The surface this binder covers on CoA pyrophosphatase, from an Acidobacteriota bacterium, is a patch of strands and loops where aromatic and methionine side chains lie among lysines and arginines.

Target sequence: MQGRLCIAGGTPAAPVQARRLRSQRPSPSAATSLSVVSEFMELGLPTIRRALDLIEPRAITDPLLARAAVLIPIIESSDGPLVLFTKRTETVRYHKGQISFPGGAQNGSEPLETTALRETEEETGIAPAKVQILGRFHDYLSSSNYRVTVFVAMVANDARVTPNPAEVAYLIHVPLRFFVETDPECRMMQRKGLETAVYFYRRGDEVIWGLTARIVKEFVEALVQSIPRRTPGRH

Starting 79-residue minibinder: MTEEEREFDFEALLEDLENKLIQHYMKNGSNPEAIAKVALKFLKENGKTKEDFTKEQIKDIKDAVRIYGQVDYDIFDKL

In silico complex, binder last:
Amino acid sequence: MQGRLCIAGGTPAAPVQARRLRSQRPSPSAATSLSVVSEFMELGLPTIRRALDLIEPRAITDPLLARAAVLIPIIESSDGPLVLFTKRTETVRYHKGQISFPGGAQNGSEPLETTALRETEEETGIAPAKVQILGRFHDYLSSSNYRVTVFVAMVANDARVTPNPAEVAYLIHVPLRFFVETDPECRMMQRKGLETAVYFYRRGDEVIWGLTARIVKEFVEALVQSIPRRTPGRH
Amino acid sequence: MTEEEREFDFEALLEDLENKLIQHYMKNGSNPEAIAKVALKFLKENGKTKEDFTKEQIKDIKDAVRIYGQVDYDIFDKL
Repeated sequence: MQGRLCIAGGTPAAPVQARRLRSQRPSPSAATSLSVVSEFMELGLPTIRRALDLIEPRAITDPLLARAAVLIPIIESSDGPLVLFTKRTETVRYHKGQISFPGGAQNGSEPLETTALRETEEETGIAPAKVQILGRFHDYLSSSNYRVTVFVAMVANDARVTPNPAEVAYLIHVPLRFFVETDPECRMMQRKGLETAVYFYRRGDEVIWGLTARIVKEFVEALVQSIPRRTPGRH
Repeated sequence: MTEEEREFDFEALLEDLENKLIQHYMKNGSNPEAIAKVALKFLKENGKTKEDFTKEQIKDIKDAVRIYGQVDYDIFDKL
């Protein structure tokens, strides 16, 4: 019988085929689950910068694959940082009706940071002058065979936001802490001979899934792993 | 059309189907006939029949219906 490593509402150990998703979570007896850590952790700019400094960005270098860039836009708030997503219209070419990060395909030979900023402005109205790119996260292979480079950025609280109705149905602000505190649903999929974990974050009537869910899941895992741990009895 | 171009178009179609199945399931729960109707309606609206797909692509569509709709139903038997 095929064993399911993904359990509805749980975060099981990552399957061997989904090695990038494997978590080094402590045993249940440690009582240091992600939700417990989030009660003590500051998720602000210093933590984000530390995580970006400590990761080794995965690059996809295949020159035959087209390039795209997305932005993880972070907005400070009195209740902690928020992550900005778009709900795509049904008329866009890719990710119809999905919740996704702002971004799109590279034009010509522009820098990928320029791609992320340009597409964010087109979709959300947020001017590049209001965006501070903090660093590069990983590359991901999309279902449309793009090399998707992820940038993490701070967006100024006074940035004017005017969603483009041709591309965006509405914008969604989600507390960064939600992704730290919530274990996504996980379902195993087989495509082209590979078993791949697919993650789902449900919030009210909205679901963030697929590549977007994988990106945010891996991002918050990097945040949590960047926090210095104090071992009892060490001096 | 090259194999890469055919798979590119199919991958976009499959992802759009997956999103429809996920949205329906999250709203309405699992009902095999209802989920199958969502998938069949989607394929019809996109001008697709079983003959438009390779054997492997048919498997991928069936897997999506099972995984995201939580039903084990062969939608192509309803054509």

Binder helix 1 makes most of the contacts, running from target Y94 past W209 to V207, while helix 3 rests on target M189. All structures and binding effects here are computed and await experimental testing. Swaps always name binder residues, and the starting design is the first lead.

## Variant 1: N19K/Q70Y

N19, on helix 1, hydrogen-bonds to target W209 and the backbone of K96 and G97. Loop residue Q70 has no steady contact. The pair is predicted to reduce affinity sharply. No reliable pose emerges, perhaps because lysine cannot reproduce the short amide's hydrogen bonds.

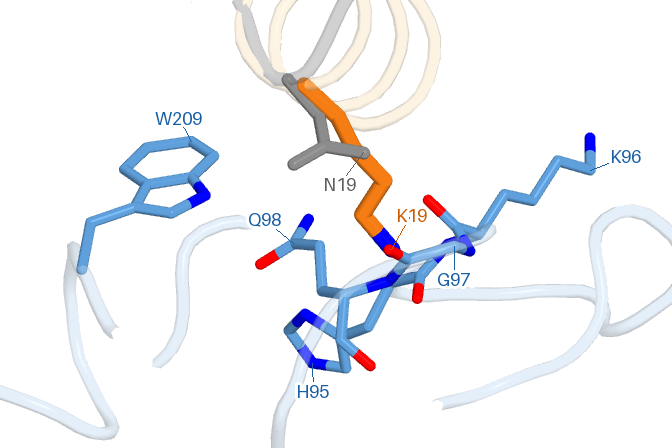
N19K laid onto the earlier pose near target K96, G97 and W209, with the old side chain gray, the new one orange and target residues blue. Here and below, any dashes link polar atoms that lie close in one sampled model; the text counts only contacts that most of the models share.

## Variant 2: E11R/Y25L

On helix 1, E11 forms salt bridges with target R191 and K192, and Y25 grazes target R187. In silico, affinity declines relative to the current lead. The pose is uncertain, but arginine facing two positive side chains suggests repulsion.

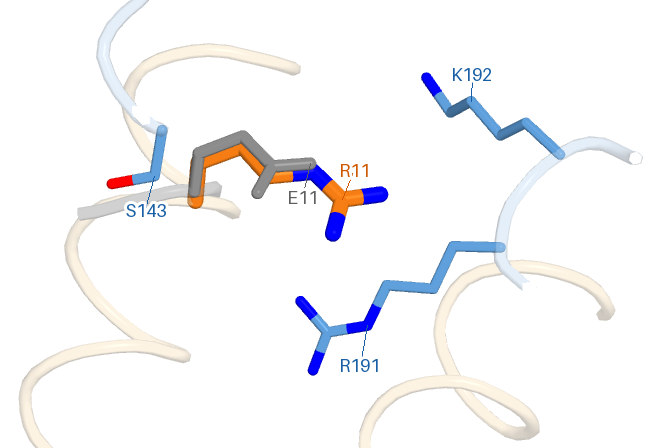
E11R beside target S143, R191 and K192.

## Variant 3: E7K/Y25W/I67V

E7, on helix 1, has no steady contact, Y25 grazes target R187, and I67, on helix 3, packs against target M189. The model rates this a probably better binder, and it becomes the current lead.

W25 packs against target R187 and F200, V67 meets R187 and M189, and K7 stays free. The pose shifts, bringing binder E56 onto target K192 and binder D63 onto target Q190. The larger ring may add useful packing, though no swap is isolated.

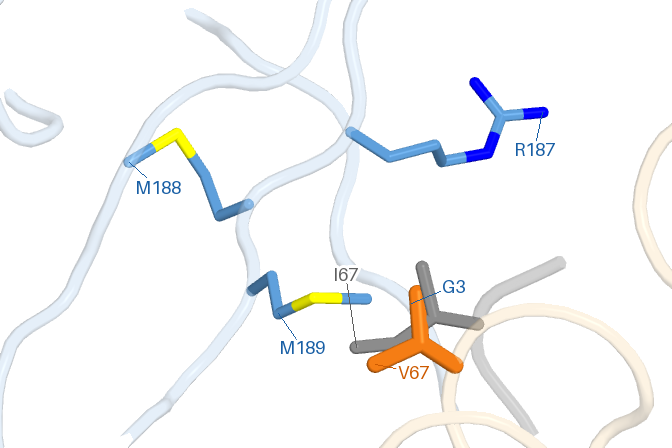
I67V beside target R187, M188 and M189.

## Variant 4: E15R/N19V/E56D

E15, on helix 1, hydrogen-bonds to target H95, Q98 and S143. N19 bonds to target K96 and W209, and E56, on helix 3, touches target K192. The computed outcome is strongly negative for binding. No pose is trustworthy, possibly because two neighbors lose their hydrogen bonds together.

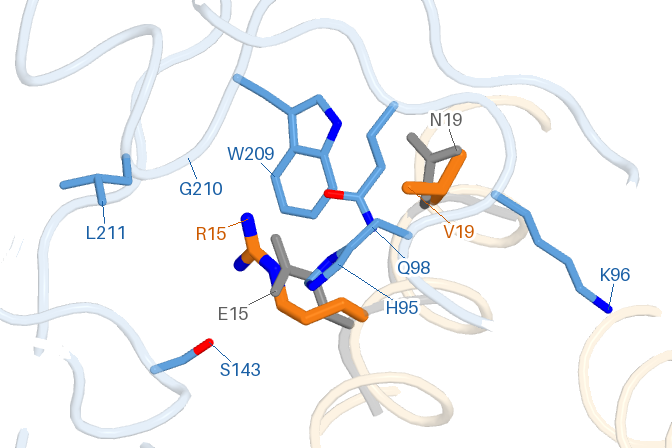
E15R and N19V near target H95, K96, Q98 and W209.

## Variant 5: F8Q/E18W

On helix 1, F8 packs against target Y94, while E18 pairs with target R191 and touches W209. With these swaps, the modelled binder plausibly binds much worse. Its placement is unresolved; lost aromatic packing or crowding by tryptophan could be responsible.

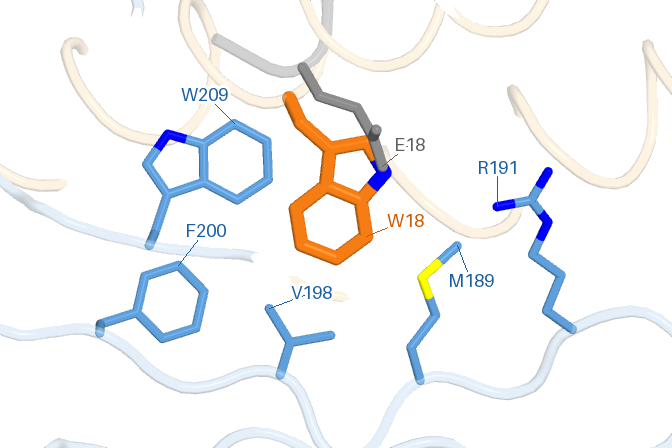
E18W among target M189, R191 and W209.

## Variant 6: I22F/D72K

I22, on helix 1, nestles against target F200, V207 and W209. Loop residue D72 has no steady partner. The pair is predicted to weaken binding greatly. The model cannot place the binder reliably, perhaps because phenylalanine overfills this hydrophobic spot.

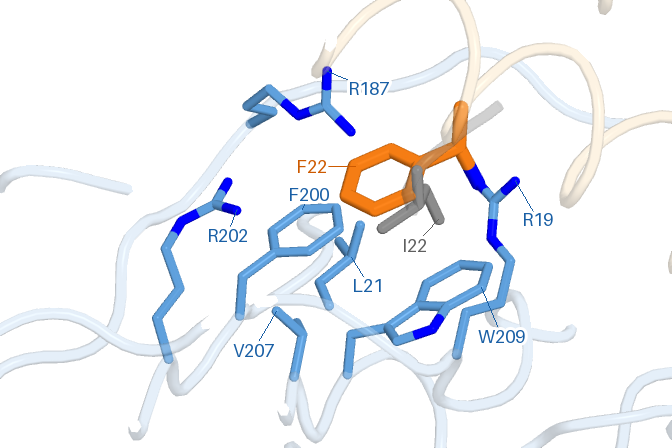
I22F against target F200, V207 and W209.

## Variant 7: D9Q/E18Q

In the current lead, D9 on helix 1 forms a salt bridge with target R93, and E18 forms one with target R191. In silico, affinity improves, and both swaps carry forward.

Q9 hydrogen-bonds to target Y94, and Q18 packs against target M189 and W209. Although both salt bridges go, a neutral amide may suit those greasy neighbors of position 18 better than a charge.

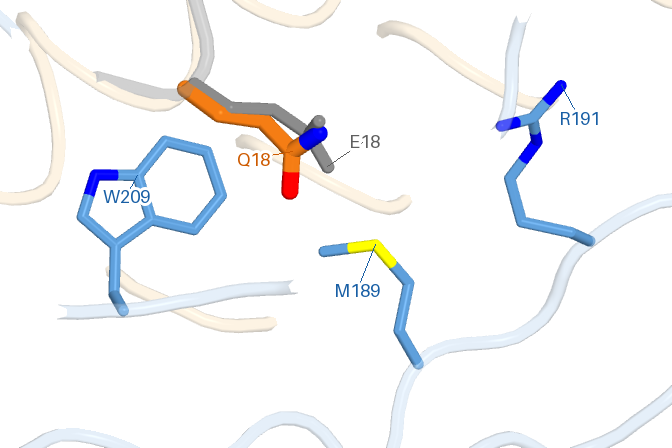
E18Q beside target M189, R191 and W209.

## Variant 8: Q9E/R66A

Q9 hydrogen-bonds to target Y94, while R66, on helix 3, brushes target M188 and Q190. The prediction is a probably better binder, which becomes the current lead.

E9 bonds to and packs against target Y94 and restores the R93 salt bridge, apparently combining aspartate's charge with glutamine's reach. A66 makes no steady contact, and binder D63 loses a hydrogen bond to the target Q190 backbone. Either swap could contribute.

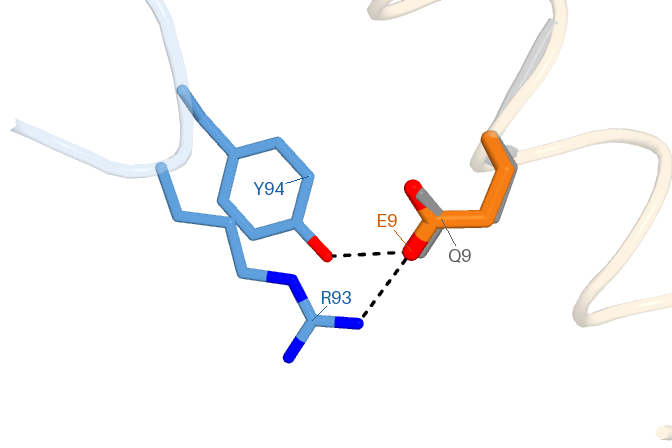
Q9E beside target R93 and Y94.

## Variant 9: L14Q/V67I

L14, on helix 1, lies against target R191, and V67 against target R187 and M189. The computed effect on binding is heavily negative, with no dependable pose. The starting design accommodates I67, so suspicion falls on polar Q14, although the pose has since shifted.

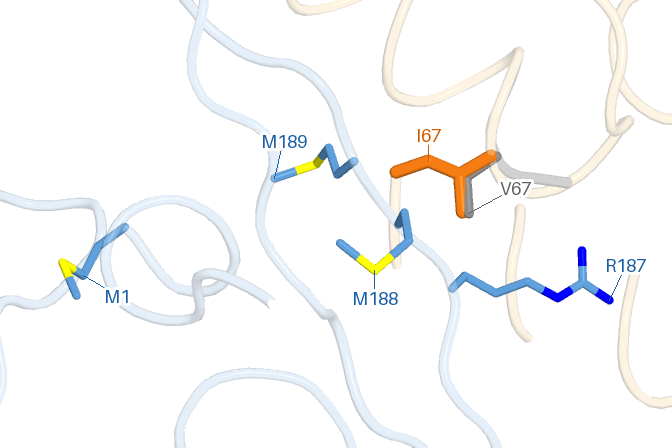
V67I near target R187, M188 and M189.

## Variant 10: L14V/A64L/Y68H

L14 packs against target R191. On helix 3, A64 grazes target M189 and Y68 packs against target F200. This variant plausibly binds far worse in the model.

V14, L64 and H68 only brush target R191, M189 and R187, respectively. Binder E15 gains a hydrogen bond to target Q98 but leaves W209, and binder V67 leaves target R187. Thinner packing is a likely cause.

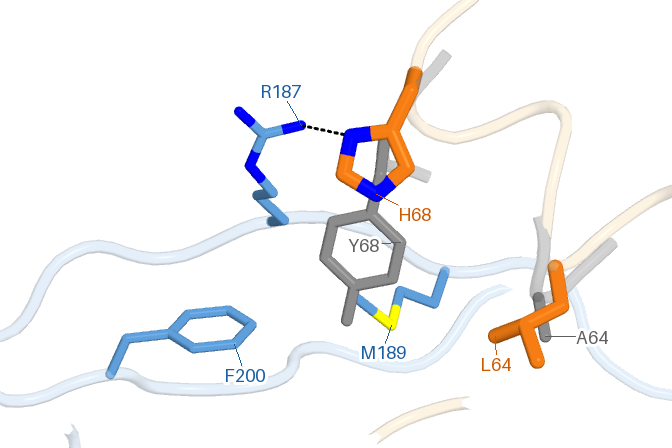
Y68H and A64L near target R187, M189 and F200.

## Variant 11: M26N/A64P/Y68I

M26, on helix 1, rests on target R202 and V207, A64 grazes target M189, and Y68 meets target F200. These swaps are predicted to roughly preserve affinity, so the current lead stays.

N26 hydrogen-bonds to target R202 and the G204 backbone while still touching V207. I68 packs against target M189, and P64 has no steady contact. Helix 3 gains backbone hydrogen bonds to target Q190 and K192, while binder E15 leaves target W209. Gains and losses seem to cancel.

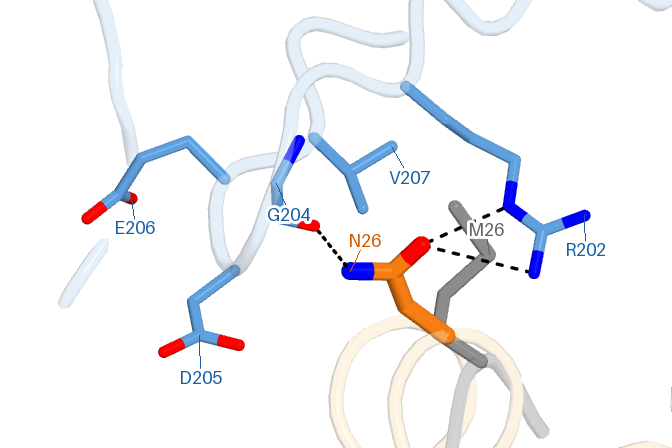
M26N beside target R202, G204 and V207.

## Variant 12: F8M/Q18R

F8 now packs against target Y94, S144 and Y146, and Q18 against target W209. In silico, affinity falls steeply, and no clear pose forms. Methionine lacks a flat ring, and arginine may be repelled by target R191.

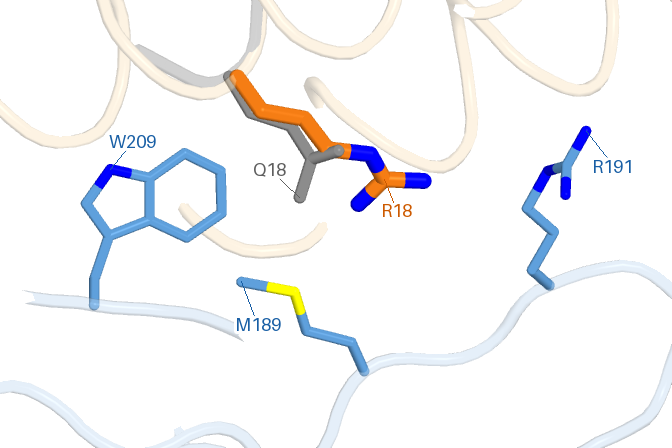
Q18R near target M189, R191 and W209.

## Variant 13: W25R/Y68L

W25 lies against target E185 and F200, and Y68 also touches F200. The model suggests a much worse binder, with no settled placement. Since variant 11 tolerates an aliphatic residue at 68, losing the tryptophan seems the likelier cause.

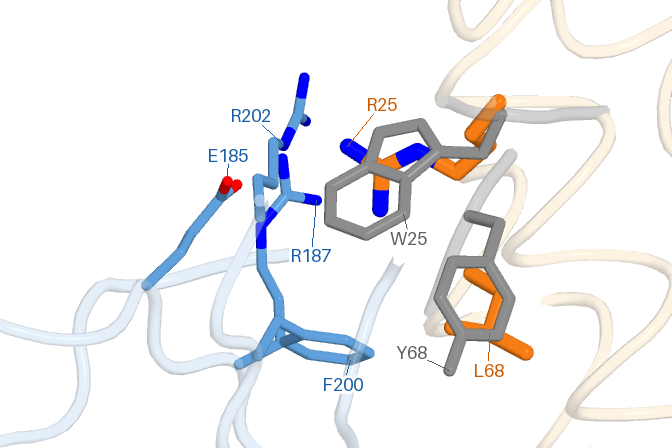
W25R and Y68L laid onto the earlier pose near target E185, R187 and F200.

## Variant 14: D16E/Q18N

D16, on helix 1, touches target K96, and Q18 packs against target W209. The computed outcome is strongly unfavorable for binding, leaving the pose in doubt. Both swaps keep their chemistry, so side-chain length may matter, but the contacts do not settle it.

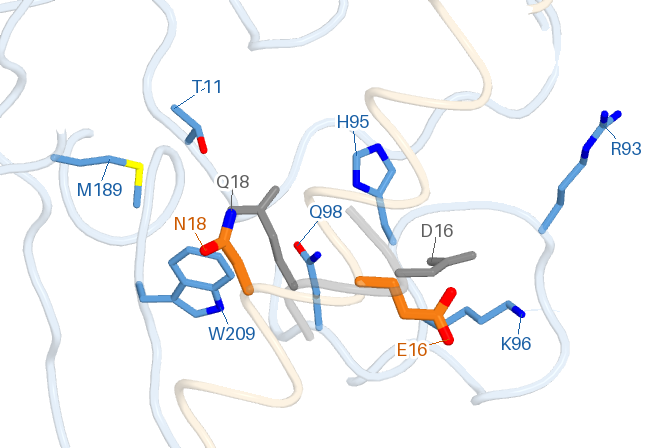
D16E and Q18N near target K96, M189 and W209.

## Variant 15: W25R/D60E

W25 covers target E185 and F200, while D60, on helix 3, forms a salt bridge with target R191. The modelled variant plausibly binds much worse and has no reliable pose. This echoes variant 13: arginine near target R187 and R202 may be a poor substitute for the ring, though it is never tested alone.

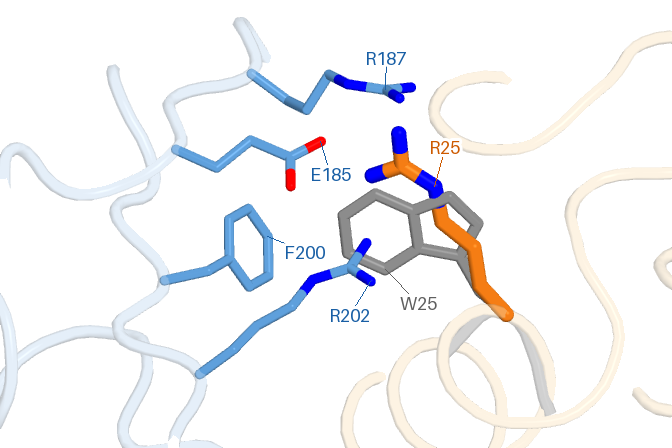
W25R laid onto the earlier pose near target R187, F200 and R202.

## Variant 16: F8L/D16P/V67G

F8 packs against target Y94, S144 and Y146, D16 against K96, and V67 against R187 and M189. The trio is predicted to cut affinity severely. No convincing pose appears; proline and glycine both tend to destabilize helices, and glycine leaves nothing to pack.

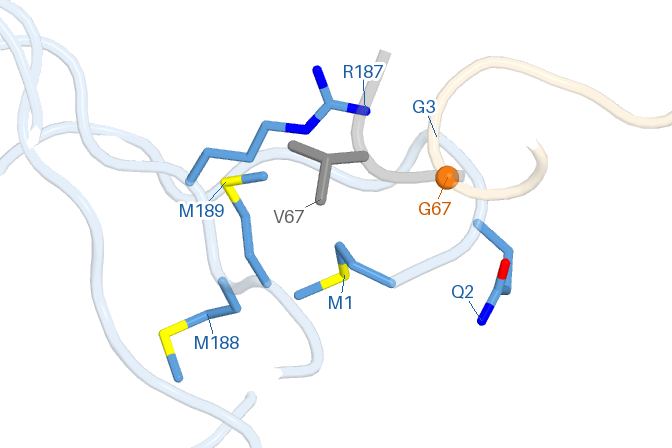
V67G beside target R187, M188 and M189.

## Variant 17: E15Q/V67R

E15 hydrogen-bonds to target H95 and packs against Q98 and W209, while V67 touches target R187 and M189. In silico, affinity drops far below that of the current lead. With the pose undetermined, either the lost acid or a positive charge beside target R187 could explain it.

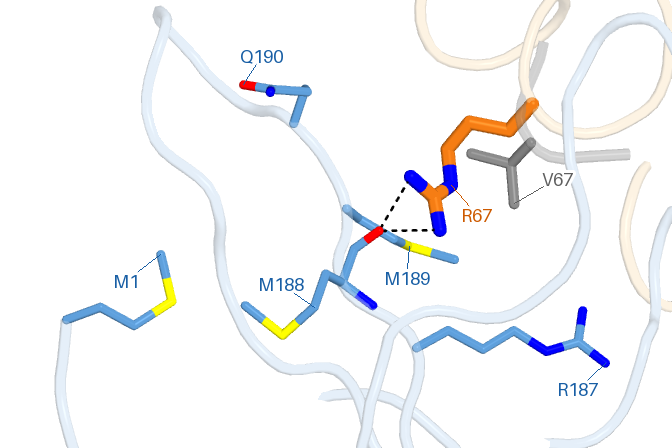
V67R near target R187, M189 and Q190.

## What the target asks of a binder

The best design is variant 8, which carries E7K/D9E/E18Q/Y25W/R66A/I67V. It is predicted to bind far better than the start, through a confidently modelled interface.

Final sequence: MTEEERKFEFEALLEDLQNKLIQHWMKNGSNPEAIAKVALKFLKENGKTKEDFTKEQIKDIKDAVAVYGQVDYDIFDKL

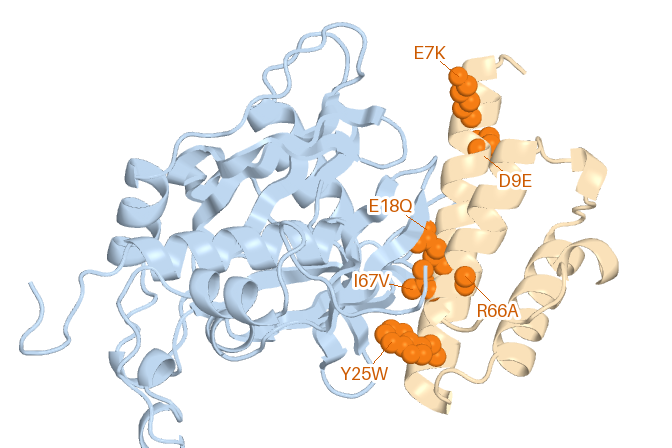
The final complex, with the target pale blue, the binder pale orange and side chains that differ from the start as orange spheres.

The predictions favor a helix 1 that matches each part of the surface. Binder F8 and W25 supply rings for target Y94 and F200, L14 packs against target R191, and I22 fits among target F200, V207 and W209. Binder E15, Q18 and N19 surround target W209, with hydrogen bonds from E15 and N19 anchoring the adjacent loop. Acids at binder positions 9, 11 and 60 meet target R93, R191 and K192, and a compact hydrophobic residue at 67 suits target M189.

Positions 26, 64 and 68 appear more forgiving, depending on the combination. The predictions discourage positive charges at 11, 15, 18, 19, 25 and 67, bulky rings at 18 and 22, and smaller or polar replacements at 8 and 14. Because every variant combines swaps, each of these preferences remains an inference.